A lone histidine at the head of a glutamate-rich loop marks the site on this target, a DUF6598 domain-containing protein from Pooideae. Beside the loop lie strands bearing both hydrophobic and charged side chains. The binder was a nanobody of 113 residues, numbered here sequentially rather than by an antibody scheme. All structures and effects on binding were computed, and none was measured.

Target sequence: AIVGSTLQIYSVKVAKIHGFESPLKVYGVVAARDTVDSSRNPIFLRPRNGSQILNLQDPFLHLTGPCRAIVSMNPVDIEIELKLKGATKSEDRILISKVYHYNGERLGTYLVGDMHCGIELCFQQLKQSIQATISRVRIVERDSAPFPHGGRVACFSLPHEQSEEIVMLDTKGGKMPMGKHRCLELSRKVVSVELEGRLKVMIQAYAPSGEITGGHVLFTPQKCGATKGICHLGETGVEVTVAWSLLPSPKETLPRPLPVDRIC

Starting nanobody: QVQLQESGGGLVQPGGSLRLSCAASGTILYRFSNGWYRQAPGKERELVASIFSSGFPEYAESVEGRFTISRDNVKNTLYLQMNSLKPEDTAMYYCRDNLNRSWGQGTQVTVSS

This is the structural model for those sequences.
Amino acid sequence: AIVGSTLQIYSVKVAKIHGFESPLKVYGVVAARDTVDSSRNPIFLRPRNGSQILNLQDPFLHLTGPCRAIVSMNPVDIEIELKLKGATKSEDRILISKVYHYNGERLGTYLVGDMHCGIELCFQQLKQSIQATISRVRIVERDSAPFPHGGRVACFSLPHEQSEEIVMLDTKGGKMPMGKHRCLELSRKVVSVELEGRLKVMIQAYAPSGEITGGHVLFTPQKCGATKGICHLGETGVEVTVAWSLLPSPKETLPRPLPVDRIC
Amino acid sequence: QVQLQESGGGLVQPGGSLRLSCAASGTILYRFSNGWYRQAPGKERELVASIFSSGFPEYAESVEGRFTISRDNVKNTLYLQMNSLKPEDTAMYYCRDNLNRSWGQGTQVTVSS
């Protein structure tokens, strides 16, 4: 287990589309392959019956991963296989089937696609980094309901100068997904963090008026174990638990990737 | 070439307001986070406010409730509305394009009676 370079995916959005009607019902997979092992590391994974309804005013995929940090000291491929749900399965259309071969750029956006569909990846390579897992976000008080109109959980790394928001959950006017024991169900849980940096976790509750009640908690990265902190939303406490882990050791090379398989 | 041009600074009395603007060229501001920073004499440059690609803002504790960051994606311009100004807000204010790690030249804000 090591401290090393990771590729943080901030967002994946449909930046360009031609010949398709909005709203789109998008399903499929966006996944990373690094040299740690041969398994795909899904960043976005939705089955056909769980497609995301996506419109041009909010073209971001609601990310569901990665399931572990993407190790970038060696080659990384991002495989993209997205489809549009039709009225029946036979009417589904391929939105995009492409592979992005990560070029080592430290910070950027990259457009992957063709004349009809472009997917914009926003990413940052972090050096001397480790994995943070937001393992639990729990409302402390039994009788409190701080998210009657939903809310938002996001992270970012300090210092701010080269940091983008990592959205872990945003209900956007919908209901707050709750699990057992007053825990929120995040869309994604894994964040890359520089060992010498800080992790800021922000939690926001929406009001019908559009007003936001928010709070945050700061974490100092650890090489192992878990740490807890309390985010205060007014008088309500929300406990955040972060599990820390070092990176698996990567191999030096990938096999030359084959074209992305259209059957997931 | 990324170019950032701040404007809107000046001299204002305590309790007054100013609106800073940062016009950008050679970059597209909404693709990544951006921010306003300030540097008072003898102090290090500090973050005042950030706006993420999503449009969500974050503020330094010292300015929360008084300052508002915003972005006009059509004009490719970042704004900072500063209300209820205090003498401790006196500083050179800079905008930053975080994607390209680029700074503007700054605009002076001076709050005194």
């Amino acid at each position: 287990a090591i401290v090393g370079s990771t590729l943080q995916i901030y967002s994946v959005k449909v930046a360009k589309i031609h010949g398709f009607e909005s709203p789109l019902k998008v399903y499929g997979v966006v996944a990373a392959r690094d040299t740690v092992d041969s398994s795909r590391n899904p960043i976005f994974l939705r089955p056909r019956n769980g497609s995301q309804i996506l419109n041009l005013q909010d073209p971001f995929l609601h990310l569901t991963g990665p399931c572990r940090a993407i190790v970038s000291m060696n080659p990384v491929d991002i495989e993209i296989e997205l489809k549009l749900k039709g009225a029946t399965k036979s009417e589904d259309r391929i939105l995009i089937s492409k592979v992005y071969h990560y070029n080592g750029e430290r910070l950027g956006t990259y457009l992957v696609g063709d004349m009809h569909c472009g997917i914009e990846l926003c990413f940052q390579q972090l050096k001397q980094s480790i994995q943070a897992t937001i393992s639990r976000v729990r409302i402390v008080e039994r009788d409190s309901a701080p998210f009657p109109h939903g809310g938002r959980v996001a992270c970012f790394s300090l210092p701010h100068e080269q940091s983008e928001e990592i959205v872990m959950l945003d209900t956007k006017g919908g209901k707050m997904p709750m699990g057992k024991h007053r825990c929120l169900e995040l869309s994604r849980k894994v964040v890359s963090v520089e060992l010498e940096g800080r992790l800021k976790v922000m939690i926001q509750a929406y009001a019908p008026s559009g007003e936001i009640t928010g709070g945050h908690v700061l974490f100092t990265p650890q090489k192992c174990g878990a740490t807890k902190g309390i985010c205060h939303l007014g008088e309500t406490g929300v406990e955040v638990t972060v599990a820390w882990s070092l990176l698996p050791s990567p191999k030096e090379t990938l096999p030359r990737p084959l074209p992305v398989d259209r059957i997931c | 070439q990324v170019q950032l041009q701040e404007s809107g600074g000046g001299l204002v009395q305590p309790g007054g307001s100013l609106r800073l603007s940062c016009a950008a060229s050679g970059t597209i501001l909404y693709r990544f986070s951006n921010g306003w920073y300030r540097q008072a004499p003898g102090k290090e440059r500090e973050l005042v406010a950030s706006i993420f690609s999503s449009g969500f803002p974050e503020y330094a504790e010292s300015v929360e409730g008084r300052f508002t960051i915003s972005r006009d994606n059509v004009k490719n311009t970042l704004y900072l509305q500063m209300n209820s100004l205090k003498p401790e807000d006196t500083a050179m204010y800079y905008c930053r394009d975080n994607l390209n790690r680029s700074w503007g030249q700054g605009t002076q804000v001076t709050v005194s009676s």

In the starting model, the nanobody's three binding loops, CDR1 to CDR3, and part of its framework met the target loop running from H160 to E165. Each round mutated the running best and was compared with it.

## Round 1: positions 33 and 34

S to A at position 33 and N to S at position 34, both in CDR1, gave a better predicted binder, which became the running best. A33 gave up the serine's hydrogen bond to the backbone of target S163, but kept its backbone bond to target E164 and now packed against that residue. Position 34 made no steady contact in either form. Binder Y37 and N98 gained hydrogen bonds to the target loop's backbone, while packing on target Q162 was lost. The loop may have seated better, though neither mutation could be credited alone.

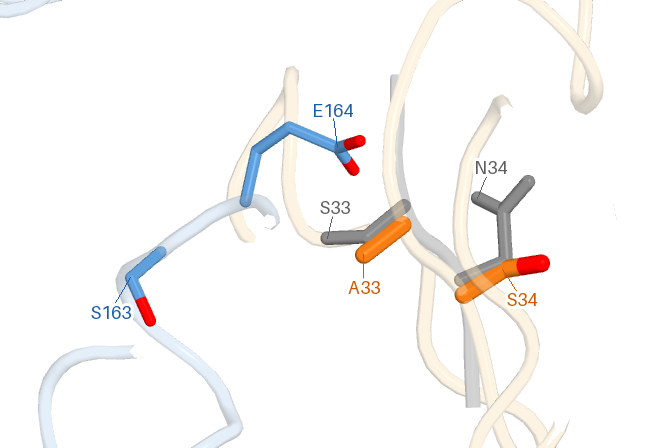
S33A and N34S with target S163 and E164, showing old side chains in gray, new ones in orange and target residues in blue. Dashes in these pictures mark polar contacts in a single prediction; the discussion ignores those that don't recur across predictions.

## Round 2: position 100

N to T at position 100, in CDR3, was predicted to be harmless but no help, and was not kept. Neither side chain touched the target steadily, which probably explains the indifference.

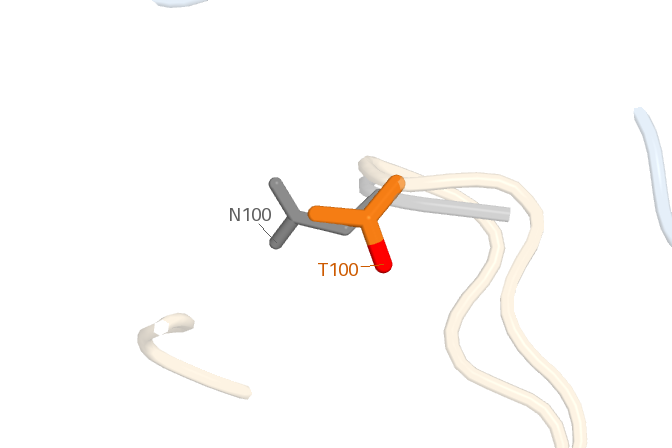
N100T, with no target residue close enough to be drawn.

## Round 3: position 58

E to P at position 58, in CDR2, made the modelled interaction much weaker. The glutamate had formed a salt bridge with target K200 and a hydrogen bond with target H160, whereas proline packed against target F156. Nearby, binder F56 left target R152 and I212 for M202. Proline restricts the backbone and may have distorted this part of CDR2.

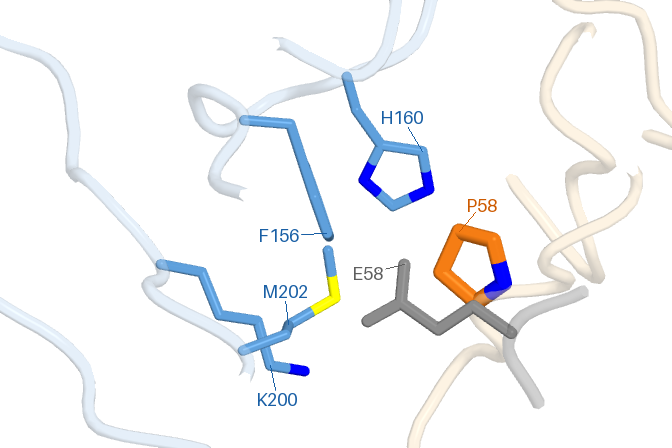
E58P with target F156, H160, K200 and M202.

## Round 4: position 99

L to Q at position 99, in CDR3, was expected to hurt badly. The leucine had rested on target L107 and G108, and the variant could not be placed with confidence. A polar amide was probably a poor partner for that nonpolar surface.

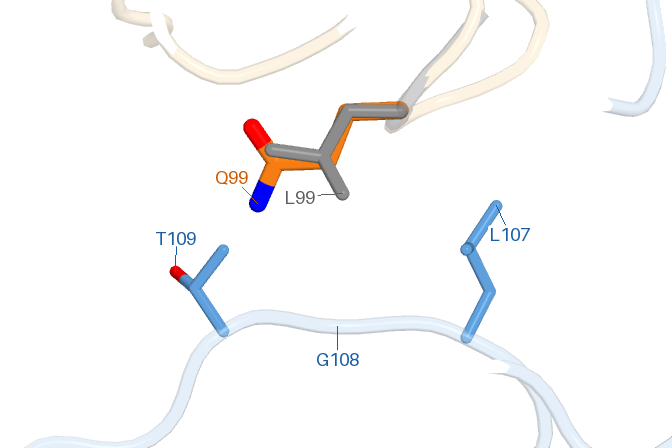
L99Q laid onto the earlier pose, with target L107, G108 and T109.

## Round 5: position 96

R to S at position 96, in CDR3, produced a far poorer predicted binder. The arginine had packed along target E161 and hydrogen-bonded to its backbone. Serine, apparently too short to reach, made no steady contact. The nanobody shifted, and its F32 came away from target L107 and S163.

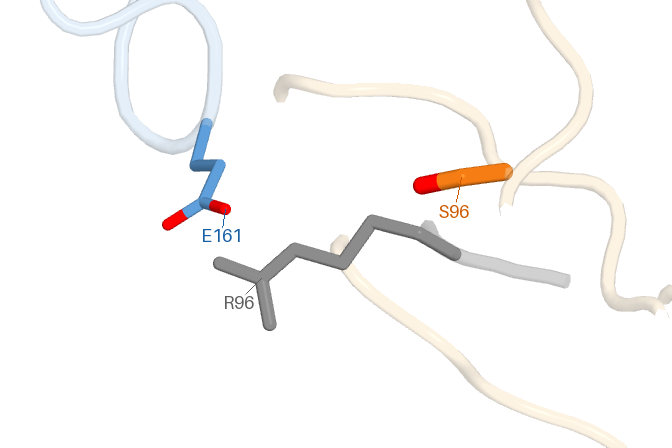
R96S with target E161.

## Round 6: positions 52 and 58

Together, F to S at position 52 and E to I at position 58 were predicted to be very harmful. In CDR2, F52 had lain against target F156, E164, E165 and M202, while serine offered only a hydrogen bond to E165. I58 traded the glutamate's contacts with target H160 and K200 for packing on F156. Binder R96 also lost hold of target E161. This round alone could not apportion the damage.

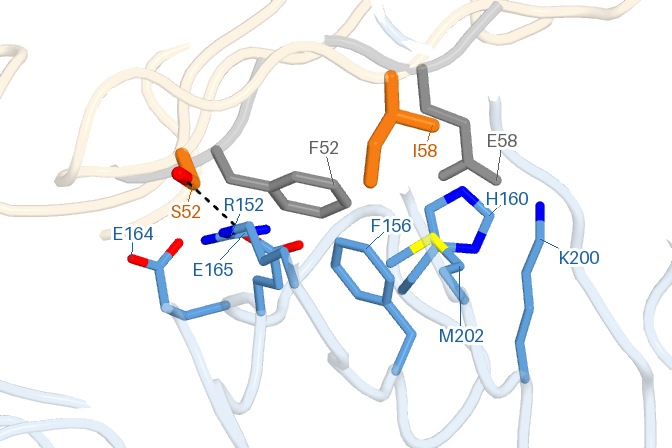
F52S and E58I with target R152, F156, H160, E164, E165, K200 and M202.

## Round 7: position 96

With R to E at position 96, the modelled interaction became far weaker, and no reliable pose emerged. Like serine, glutamate could not supply the arginine's hydrogen bond to the backbone of target E161. It also brought negative charge toward an acidic loop.

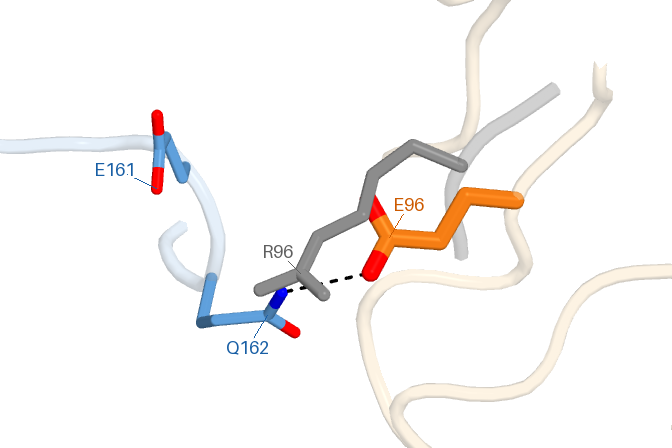
R96E with target E161 and Q162.

## Round 8: position 32

F to K at position 32, in CDR1, was expected to hurt. The ring had nestled among target Y10, L107, C122, S163 and E164, but lysine only grazed E164 and E165. The pose moved, and binder S53 lost its hydrogen bonds to target E164. A flexible, charged chain seemed unable to replace the ring on this partly hydrophobic patch.

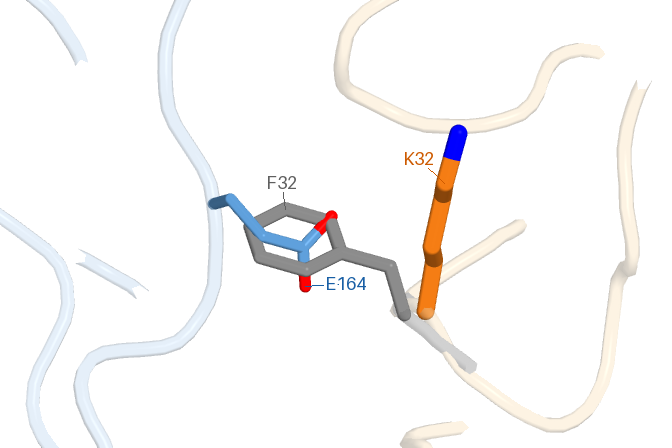
F32K with target E164, the old binder laid onto the new pose.

## Round 9: position 53

S to F at position 53, in CDR2, yielded a much poorer predicted binder. Serine had hydrogen-bonded to target E164 through both backbone and side chain, and the variant had no dependable pose. Phenylalanine lacks the hydroxyl and may have been too bulky for the space.

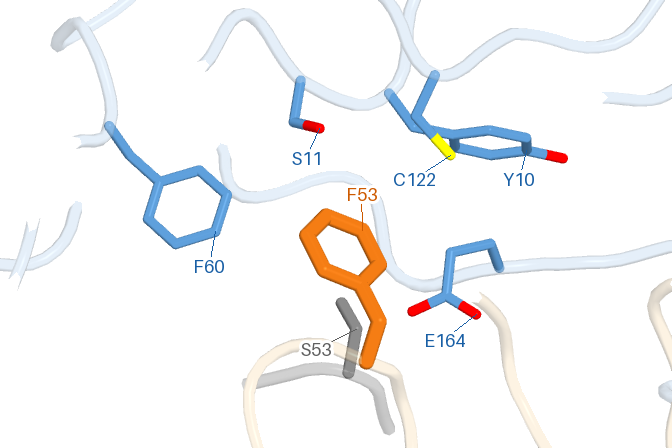
S53F with target Y10, S11, F60, C122 and E164.

## Round 10: positions 32 and 58

F to Y at position 32, combined with E to S at position 58, was predicted to do great harm. The complex could not be modelled confidently, so no new contacts could be read. The added hydroxyl may have crowded the patch around target Y10, L107 and C122, while serine removed the salt bridge to target K200. Either mutation, or both, could have been responsible.

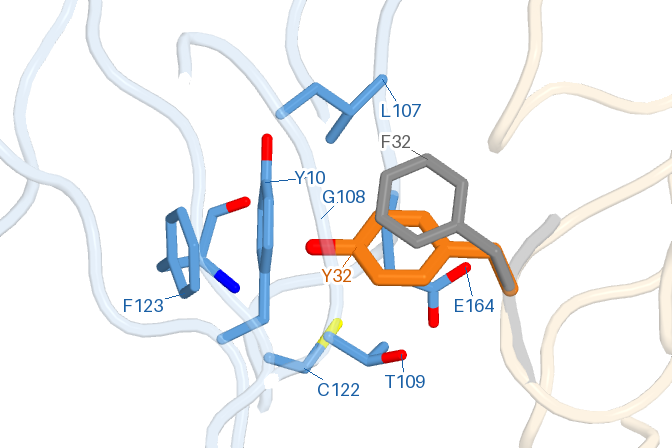
F32Y laid onto the earlier pose, with target Y10, L107, G108, T109, C122, F123 and E164.

## Round 11: positions 33 and 52

A to R at position 33 and F to M at position 52 greatly weakened the modelled interaction, leaving the pose uncertain. Both original residues had packed against target E164. Arginine may not have fitted where alanine sat, despite the favorable charge, and methionine lacked the flat ring that had met target F156. Their effects were not separated.

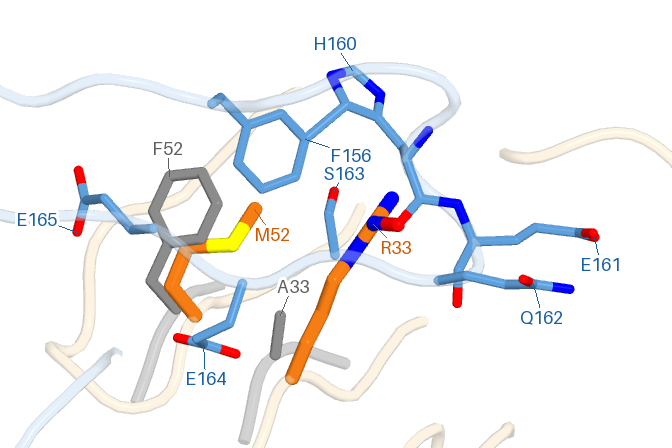
A33R and F52M with target F156 and H160 through E165.

## Round 12: position 54

S to Y at position 54, in CDR2, was expected to hurt severely. The serine had hydrogen-bonded to target R152 and E165, and the variant found no convincing placement. Tyrosine also has a hydroxyl, but probably held it too far out to serve the same partners.

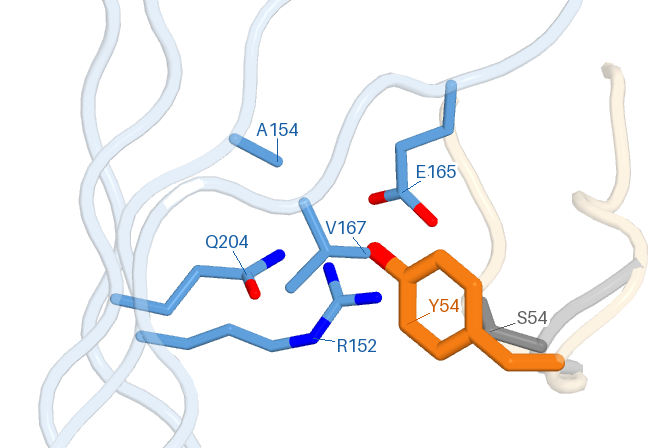
S54Y laid onto the earlier pose, with target R152, A154, E165, V167 and Q204.

## Round 13: position 99

A far poorer predicted binder came from L to N at position 99. As with glutamine, no trustworthy pose was found. Asparagine is close to leucine in size, which suggested that target L107 and G108 called for nonpolar character in particular.

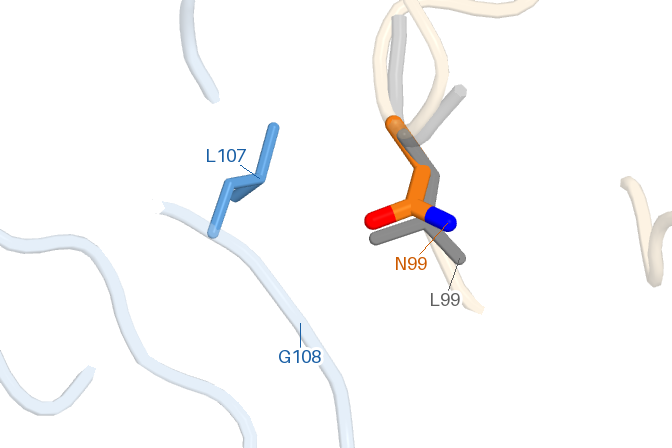
L99N laid onto the earlier pose, with target L107 and G108.

## Round 14: position 53

S to E at position 53 was predicted to be highly harmful. In a shifted pose, the glutamate formed a salt bridge with target R152 and a backbone hydrogen bond with E165, whose like charge lay close by. The serine's bonds to target E164 were gone, and binder F32 lost target Y10, L107 and S163. As with phenylalanine, a larger residue seemed incompatible with the original fit.

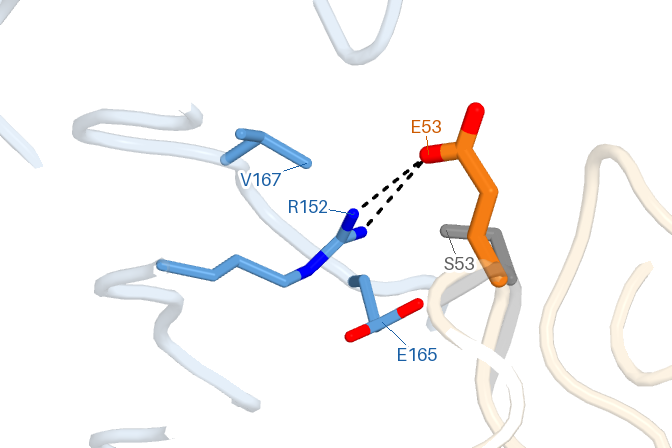
S53E with target R152, E165 and V167, the old binder laid onto the new pose.

## Round 15: position 58

E to I at position 58, on its own, strengthened the modelled interaction and became the running best. Isoleucine gave up the salt bridge to target K200 and packed against target F156 and H160. Binder S50 and F52 also closed onto H160, with S50 gaining a hydrogen bond. Nonpolar packing without proline's backbone constraint apparently outweighed the charge pair. This result pointed to the loss of F52 as the likely source of harm in round 6.

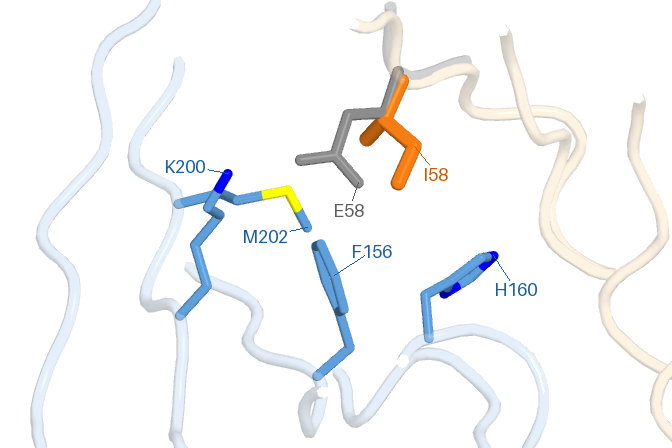
E58I with target F156, H160, K200 and M202.

## Round 16: position 54

S to E at position 54 was expected to hurt greatly and was not kept. No credible pose replaced the one in which serine bonded to target R152 and E165. Glutamate might have been repelled by E165, although the result with tyrosine suggested that size also mattered.

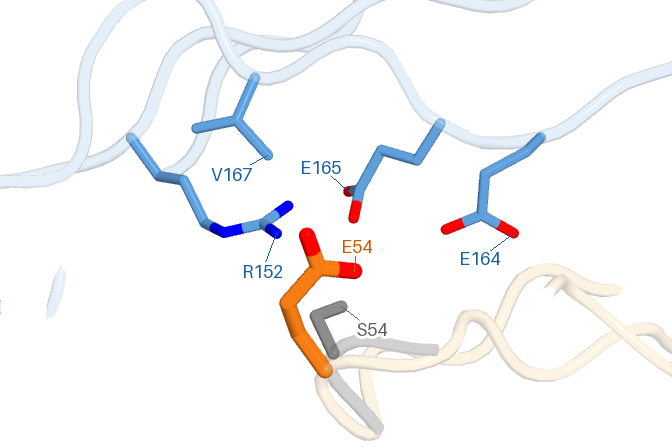
S54E laid onto the earlier pose, with target R152, E164, E165 and V167.

## The resulting design

The best design came from round 15 and carried S to A at position 33, N to S at position 34 and E to I at position 58. It was a far better predicted binder than the start, with a confidently modelled interface.

Its sequence: QVQLQESGGGLVQPGGSLRLSCAASGTILYRFASGWYRQAPGKERELVASIFSSGFPIYAESVEGRFTISRDNVKNTLYLQMNSLKPEDTAMYYCRDNLNRSWGQGTQVTVSS

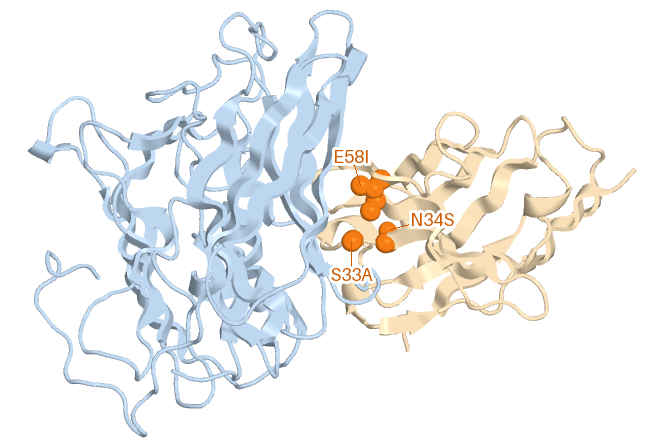
The whole final complex, with the target in pale blue, the binder in pale orange and side chains that differ from the start as orange spheres.

The predictions favored a binder that held the target's H160 to E165 loop with hydrogen bonds and flanked it with hydrophobic packing. The bonds came notably from small serines at binder positions 53 and 54, facing target E164, E165 and R152, and from a long arginine at 96, reaching the backbone of target E161. Alanine at 33, introduced with serine at 34, sat close against target E164.

For packing, they favored phenylalanine at 32 against target Y10, L107 and C122, leucine at 99 against L107 and G108, and phenylalanine at 52 with isoleucine at 58 against F156 and H160. Binder R31, Y37, F56 and N98 also made contacts but were never varied. The substitutions to avoid, by these predictions, were bulky or acidic residues at 53 and 54, serine or glutamate at 96, polar amides at 99, lysine at 32, proline at 58 and, probably, loss of the ring at 52.